# Design review: a two-helix minibinder against polyhydroxyalkanoic acid synthase

The target is polyhydroxyalkanoic acid synthase from Comamonas, possibly a single domain of it.

Target sequence: MSQILIERQHALGLPVVRQHAQTWASKASDKFGVQCRYEAGDQQDVLHFEGNGIEGQLHVTETQLRLQAQLGFLAAMFQDQIEAKLNAQFDEMLQAA

Starting binder sequence: SLLEEIEEILEELEEMMEEVLREAETLETRMAHLLRRILGEEEEEGEEAGEDIRELRRIRKRYMRLAERAARLRERMRRAEEERRREEEEEQ

This is the structural model for those sequences.
Amino acid sequence: MSQILIERQHALGLPVVRQHAQTWASKASDKFGVQCRYEAGDQQDVLHFEGNGIEGQLHVTETQLRLQAQLGFLAAMFQDQIEAKLNAQFDEMLQAA
Amino acid sequence: SLLEEIEEILEELEEMMEEVLREAETLETRMAHLLRRILGEEEEEGEEAGEDIRELRRIRKRYMRLAERAARLRERMRRAEEERRREEEEEQ
Repeated sequence: MSQILIERQHALGLPVVRQHAQTWASKASDKFGVQCRYEAGDQQDVLHFEGNGIEGQLHVTETQLRLQAQLGFLAAMFQDQIEAKLNAQFDEMLQAA
Repeated sequence: SLLEEIEEILEELEEMMEEVLREAETLETRMAHLLRRILGEEEEEGEEAGEDIRELRRIRKRYMRLAERAARLRERMRRAEEERRREEEEEQ
């Protein structure tokens, strides 16, 4: 089973990074056709996603983003491309704005 | 510019990847359904079992062809990404 794990530290705080993560989820759903479900919490948010051979979770806290994704057989063939794109998207998400 | 042309090719290749992944999920779902029927969630006998086995064989063949397309697409993406990296270094 192929897996992607991405971690990022940040200093944006939960309210700000929550907005960024929800925007990212909307764009990912539109572009990749995955289904997303966002659960906001007091100290941690969890974004669940699945579709097109990809499923996983993004954990969002006051100081960290943590993505765990599992890839099906054909999606795993593109793991390098998927992981590079996700890293770039998270770098953009954590830039100020 | 040449970098812009490469980026357009990469965008096209990514759209093709998304299509391959969507088709893969469709075929995987159908294969799982047929396998459950054949293996006994519903008892099948006679001509119905034979039809499900032939259908499963057809879908597996389509899936293997899709995997071959995926492999070729992956190689095209790798080459285009390498070309982009080379052009970015030259334009620095």

Nothing here was measured: the structures are predicted, and the effect of each substitution is inferred by computation from the modelled interface.

## Round 1: L21R

The starting design is the first reference. Its L21 sits in helix 1 of the binder and packs against N52, A75 and F78 of the target. This round replaces that leucine with arginine, which is longer and positively charged.

The result is a predicted loss, so the reference keeps L21. The model gives no reliable placement for R21, and its new contacts can't be read. A likely reason is that a charged side chain is a poor match for a site lined partly by nonpolar A75 and F78.

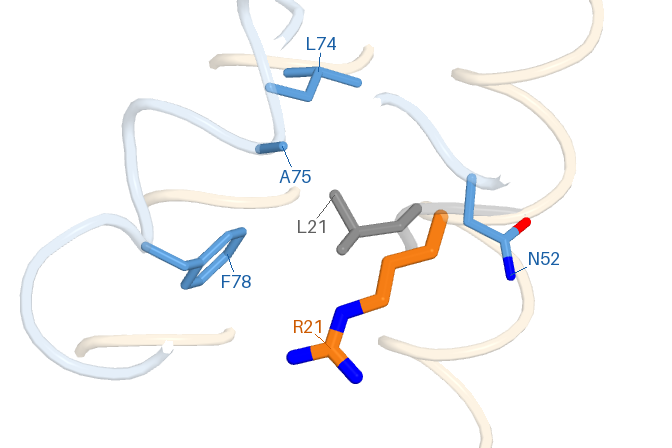
The binder's L21 (gray) and its replacement R21 (orange), with target residues N52, L74, A75 and F78 in blue. The close-ups each come from a single predicted structure, whose polar contacts are dashed; some don't hold up in repeat predictions, and the text doesn't count them.

## Round 2: L21Y

The same leucine, still touching the target's N52, A75 and F78, now becomes tyrosine. This swaps a compact, nonpolar side chain for a larger aromatic one with a hydroxyl group.

Again the computation points to a loss, and L21 stays. Y21 has no trustworthy position in the model, so any explanation is tentative. Tyrosine carries no charge, so charge can't be the whole story at this position; its extra size or its polar hydroxyl may suit the site less well than leucine does.

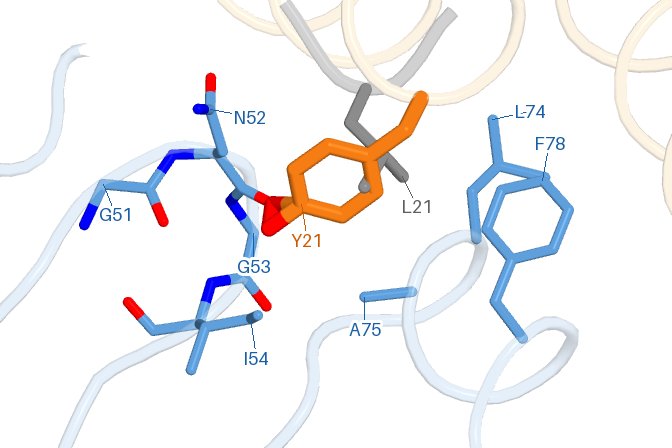
L21Y on the binder, shown with target residues G51, N52, G53, I54, L74, A75 and F78.

## Round 3: E18D + L21V

Two helix 1 residues change together. E18 has only marginal contact with the target's K31 and F32, and aspartate keeps its negative charge on a shorter side chain. L21, packed against N52, A75 and F78, becomes valine, which is nonpolar but smaller.

This pair also brings a predicted loss, and neither substitution is kept. Neither new side chain is placed with confidence. Valine may fill the space beside A75 and F78 less well than leucine, but the round can't separate that from the effect of the shorter acid at 18.

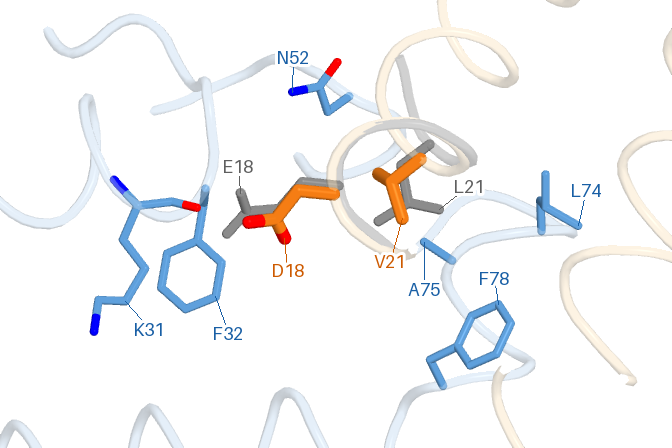
E18D and L21V on the binder, with target residues K31, F32, N52, L74, A75 and F78.

## Round 4: E25V + R74E

E25, in helix 1, packs on the target's N52, and its side chain hydrogen-bonds to that residue's backbone. R74, in helix 2, packs on the target's M77 and F78. The substitutions put nonpolar valine at 25 and reverse the charge at 74.

Against the reference, the double variant shows a predicted loss, and both original residues remain. Neither V25 nor E74 has a dependable pose. Valine's side chain cannot form the hydrogen bond that glutamate made, but the charge reversal at 74 is an equally open explanation.

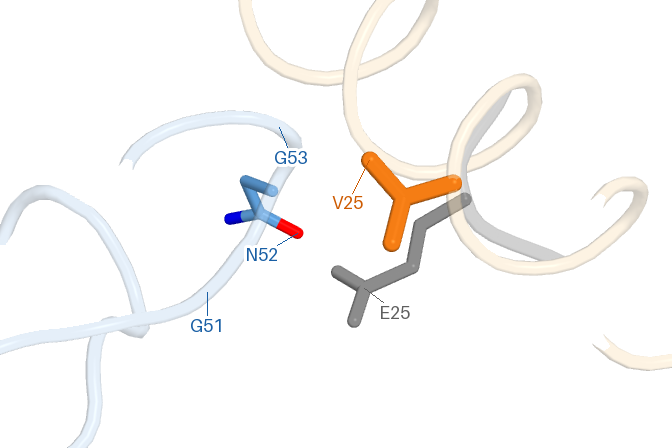
E25V, with the variant laid onto the earlier design's pose, near target residues G51, N52 and G53.

## Round 5: Y63F

Y63 in helix 2 of the binder packs against F73 and L74 of the target. Phenylalanine keeps the aromatic ring and drops only the hydroxyl.

There is no predicted change to speak of, and the reference retains tyrosine. F63 still packs on both F73 and L74. The inference is that the ring does most of the work here and the hydroxyl adds little.

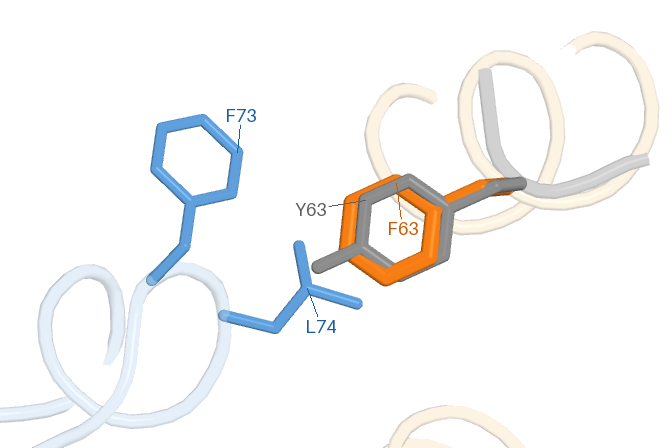
Y63F on the binder, facing target residues F73 and L74.

## Round 6: E25A

Position 25 returns, this time alone. The reference still has glutamate there, packed on the target's N52 and hydrogen-bonded through its side chain to the N52 backbone. Alanine is small and uncharged and cannot make that bond.

The variant earns a predicted gain, and E25A is carried forward into the new reference. A25 still packs on N52. Perhaps the hydrogen bond did not repay the cost of holding a charged group against the target. The result also shows that losing this bond need not hurt, so it is a weak explanation for the setback with E25V + R74E.

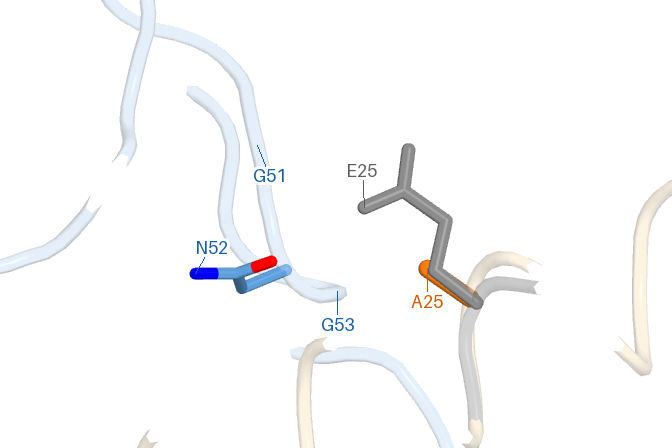
E25A on the binder, with target residues G51, N52 and G53.

## Round 7: T29I

T29 lies further along helix 1 and has no steady contact with the target. Isoleucine replaces its small polar side chain with a larger, nonpolar one.

Despite that distance from the interface, the model predicts a loss, and T29 stays. I29 makes no steady target contact either, but the binder's L21 no longer packs on the target's L74. That lost contact is consistent with the outcome, though it doesn't explain how a change at 29 reaches position 21.

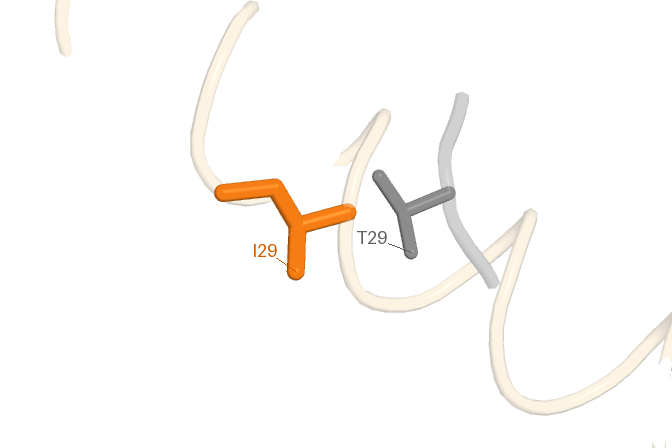
T29I on the binder, where no target residue is close enough to be drawn.

## Round 8: M17R + L21I

Both substitutions fall on the contact face of helix 1. M17 packs on the target's F78, and L21 packs on L74, A75 and F78. Arginine brings a positive charge to 17, while isoleucine keeps 21 nonpolar but changes the side chain's shape.

The pair gives a predicted loss, so M17 and L21 both remain. Neither replacement has a confident position. Placing a charge beside aromatic F78 is a plausible cost, but the change of shape at 21 could contribute as well, and this round doesn't divide the blame.

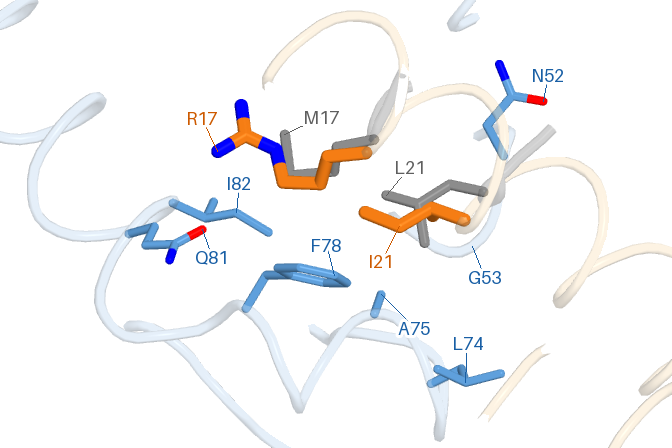
M17R and L21I on the binder, with target residues N52, G53, L74, A75, F78, Q81 and I82.

## Round 9: Y63L

In the current reference, the binder's Y63 packs on the target's L74. Leucine would keep a nonpolar side chain at this position but remove the aromatic ring.

Here the predicted loss is large, and Y63 is retained. L63 has no reliable pose. Set beside the earlier phenylalanine variant, which made no difference, this suggests that the site needs an aromatic ring and that nonpolar character alone is not enough.

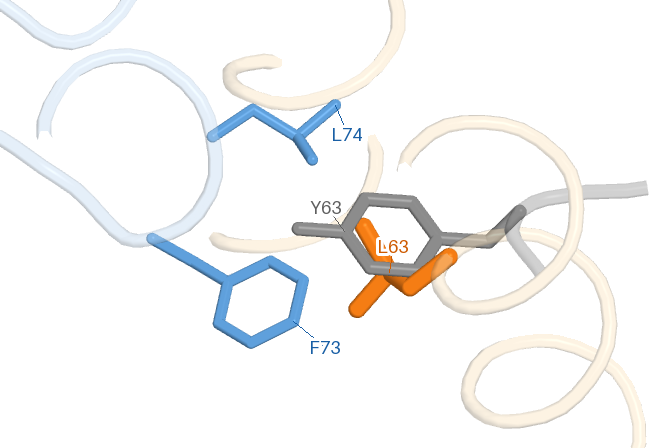
Y63L on the binder, near target residues F73 and L74.

## Round 10: E18V

E18 in helix 1 now packs on the target's F32. The substitution replaces its negatively charged side chain with valine, which is shorter, branched and nonpolar.

The model returns a large predicted gain, and E18V joins E25A in the reference. V18 keeps the contact with F32, and the binder's E14 gains a salt bridge with the target's K31. A nonpolar side chain is probably a better partner for an aromatic one than a carboxylate is, and the new salt bridge may add to the effect.

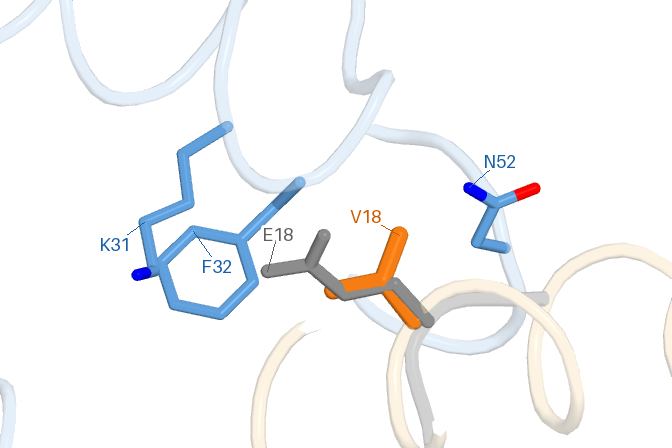
E18V on the binder, with target residues K31, F32 and N52.

## Round 11: L2R + A24G

L2, near the start of helix 1, has no steady target contact. A24, further along the same helix, packs on the target's L74. Arginine goes in at 2, and glycine removes the small side chain at 24.

Together they produce a predicted gain, and both are carried forward. The contacts do not account for it: R2 still has no steady contact with the target, and G24 touches L74 only marginally. Which of the two matters, or whether both do, remains unknown.

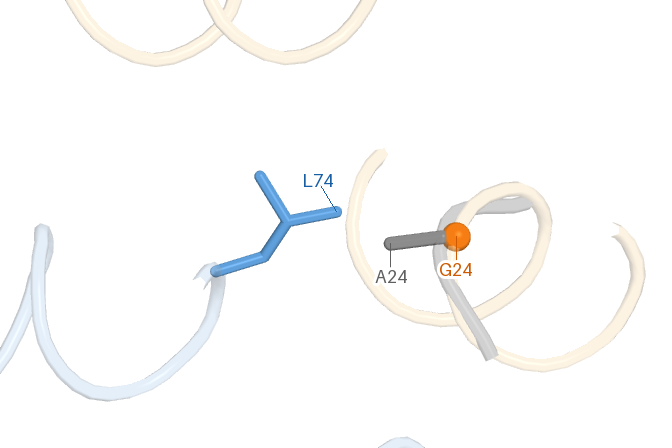
A24G on the binder, beside target residue L74.

## Round 12: I59V

I59 is in helix 2 and has no steady contact with the target. Valine is a conservative swap, nonpolar and slightly smaller.

No meaningful change is predicted, and I59 stays in the reference. V59 makes no steady target contact either. That fits a small, nonpolar-for-nonpolar change away from the interface.

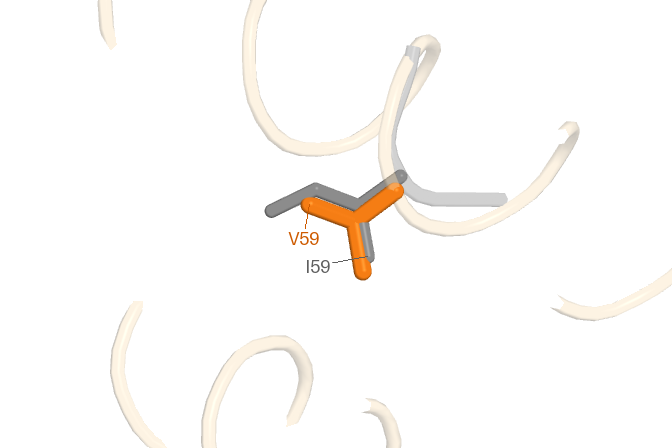
I59V on the binder, where no target residue is close enough to be drawn.

## Round 13: T26P

T26 lies within helix 1, without a steady target contact of its own. Proline is an unusual guest in the middle of a helix, because its ring leaves the backbone without the N-H used in helical hydrogen bonding.

A large predicted loss follows, and T26 is kept. Yet contacts are gained: P26 packs on the target's N52, and the side chain of the binder's E28 hydrogen-bonds to the backbone of the target's L74. The likely reason is that disturbing helix 1 costs more than these contacts return.

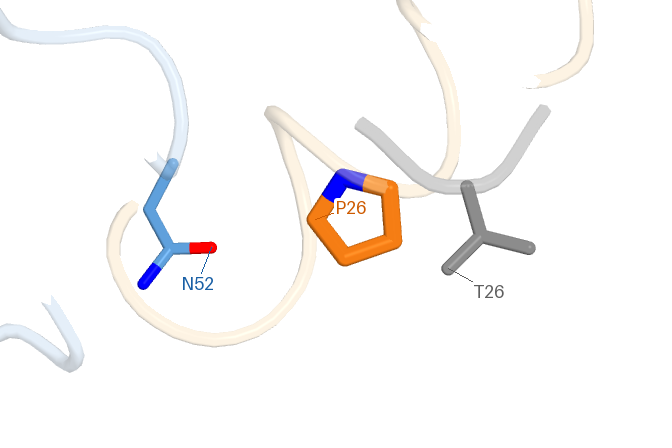
T26P on the binder, with target residue N52.

## Round 14: M17W

M17 packs on the target's F78 and I82 in the current reference. Tryptophan is also largely nonpolar, but it is much bulkier and more rigid than methionine.

The prediction is a large loss, leaving M17 in place. W17 packs on F78 and I82 and adds F32, so a shortage of contacts isn't the explanation. Its bulk may force an unfavorable fit, whereas methionine is slimmer and more flexible.

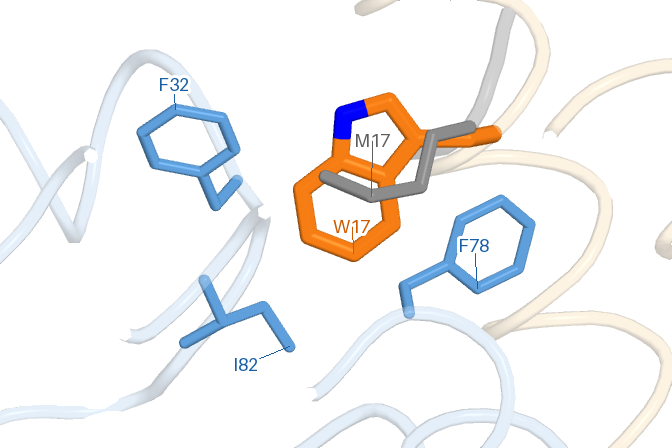
M17W on the binder, with target residues F32, F78 and I82.

## Round 15: A32R + E82A

A32 in helix 1 and E82 in helix 2 both lack steady contact with the target. One substitution adds a positive charge, and the other removes a negative one.

Computed against the reference, the pair makes no real difference, and neither substitution is adopted. R32 and A82 also have no steady target contacts. Both sites appear tolerant, although opposing small effects could be hidden in a paired test.

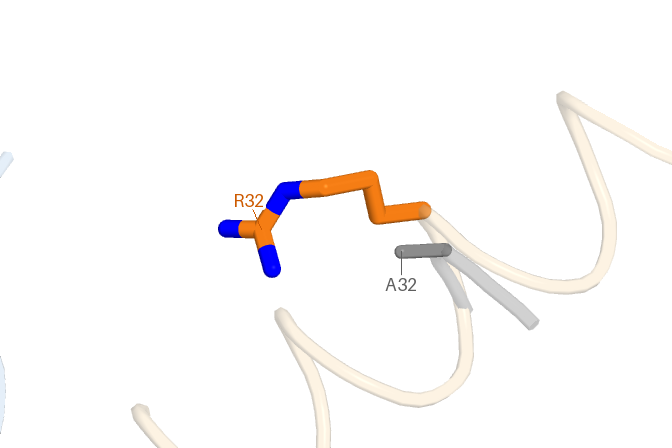
A32R on the binder, where no target residue is close enough to be drawn.

## Round 16: E75R

E75 in helix 2 makes no steady contact with the target. Arginine reverses its charge.

The predicted outcome is essentially level, so E75 remains. R75 has no steady target contact, but the binder's R78 gains a salt bridge with the target's D80. That extra bridge brings no predicted benefit, perhaps because a charge pair exposed to water often contributes little.

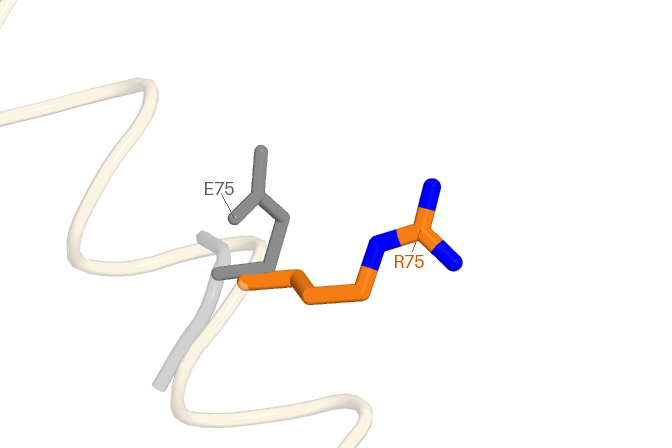
E75R on the binder, where no target residue is close enough to be drawn.

## Round 17: R22A + G50P

R22 in helix 1 has only a marginal contact with the target's N52, and G50 in helix 2 has no steady target contact. Alanine trims the long, charged side chain at 22, while proline makes the backbone at 50 more rigid.

Nothing much moves in the prediction, and the reference is unchanged. A22 keeps a slight contact with N52, and P50 has no steady one. With so little contact at either site, a small effect is unsurprising.

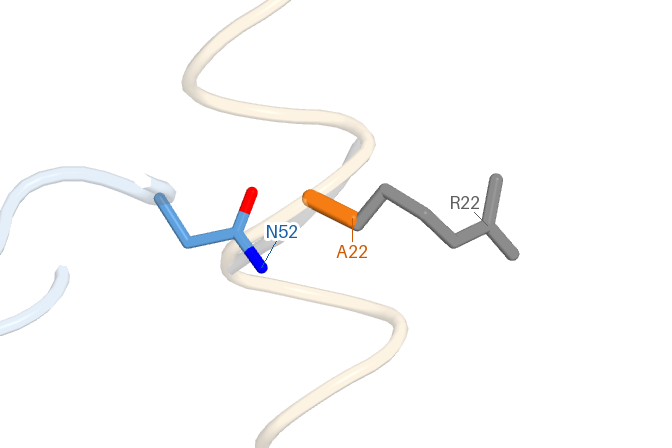
R22A on the binder, near target residue N52.

## Round 18: R22A + I53V

The alanine at 22 is tried again, with a different partner. R22 still only grazes the target's N52, and I53 in helix 2 has no steady target contact. Valine at 53 is a modest reduction in size.

This combination is also predicted to be neutral, and both original residues stay. A22 has the same slight contact with N52, while V53 gains no steady contact. The interface offers little reason to expect a larger effect.

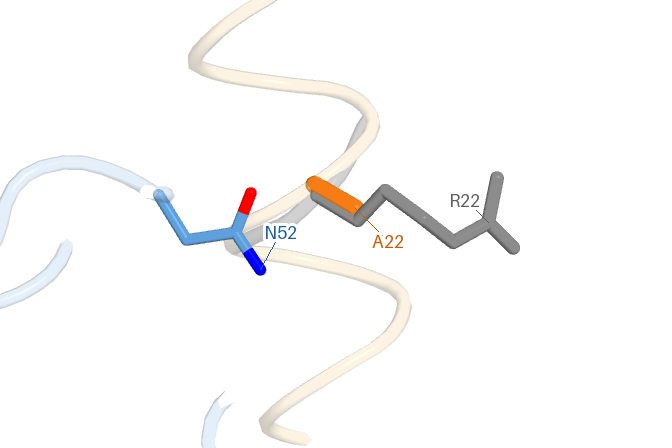
R22A on the binder, shown with target residue N52.

## Round 19: R22A

Now the arginine-to-alanine change stands alone. As before, R22 makes only a marginal contact with the target's N52.

On its own, R22A leaves the prediction about where it was, and R22 is retained. A22 has a similarly slight contact with N52. The long, charged side chain therefore seems to contribute little at this position.

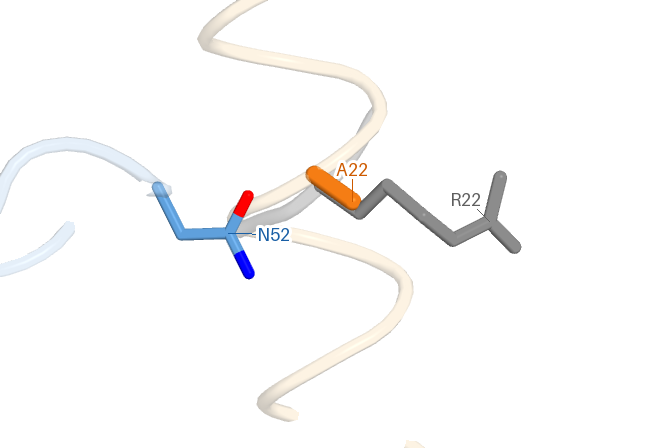
R22A as a single substitution on the binder, with target residue N52.

## The resulting design

The overall best design carries L2R, E18V, A24G and E25A. Compared with the starting design, it shows a large predicted gain and a confidently modelled interface.

Final binder sequence: SRLEEIEEILEELEEMMVEVLREGATLETRMAHLLRRILGEEEEEGEEAGEDIRELRRIRKRYMRLAERAARLRERMRRAEEERRREEEEEQ

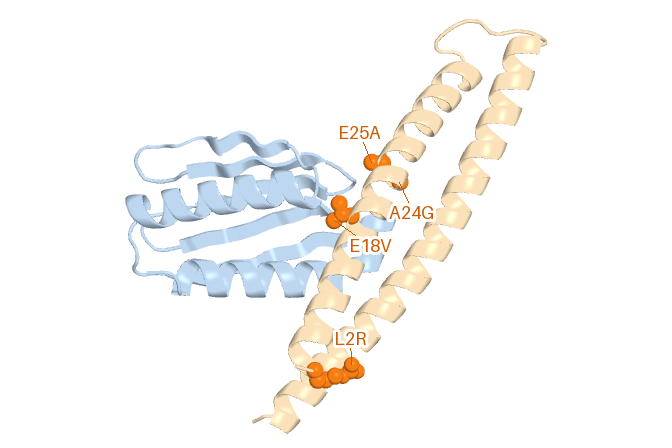
The whole final complex, with the target in pale blue, the binder in pale orange, and the side chains that differ from the start as orange spheres.

## What this target wants from a binder

The predictions favor a largely nonpolar surface on two helices, with acids placed to meet the target's lysines. In helix 1 of the binder, M17 packs on the target's F78 and I82, V18 on F32, and L21 on L74, A75 and F78. Leucine is the best choice tried at 21: arginine and tyrosine each lose on their own, while valine and isoleucine lose only in pairs, so the case against those two is less certain. At 17, methionine is favored over bulky tryptophan; arginine also fares badly there, but only alongside L21I. At 18, valine is strongly favored over glutamate.

Near the target's N52, small alanine at 25 is preferred to glutamate, even at the price of a hydrogen bond. The gain from L2R + A24G should be treated as a joint result.

In helix 2, position 63 calls for an aromatic side chain against the target's F73 and L74. Tyrosine and phenylalanine look equivalent, and leucine is much worse. L66, A70, L73 and M77 complete the nonpolar contact surface but were not varied, so keeping them is a cautious choice rather than a tested one. R74 packs on F78 and hydrogen-bonds to the M77 backbone; its reversal to glutamate was tried only with E25V, which leaves its own importance open.

The acids E11 and E14 form salt bridges with the target's K31, and E14 also reaches K85. They are sensible to keep, though untested.

What to avoid, on these predictions, is charge at 21, excess bulk at 17, and proline at 26 within helix 1. T29 also deserves care: isoleucine there is unfavorable even without touching the target. More contacts do not guarantee a better prediction, as M17W and T26P both show. Position 22 offers more freedom, as do 59 and 75, at least for the substitutions tried.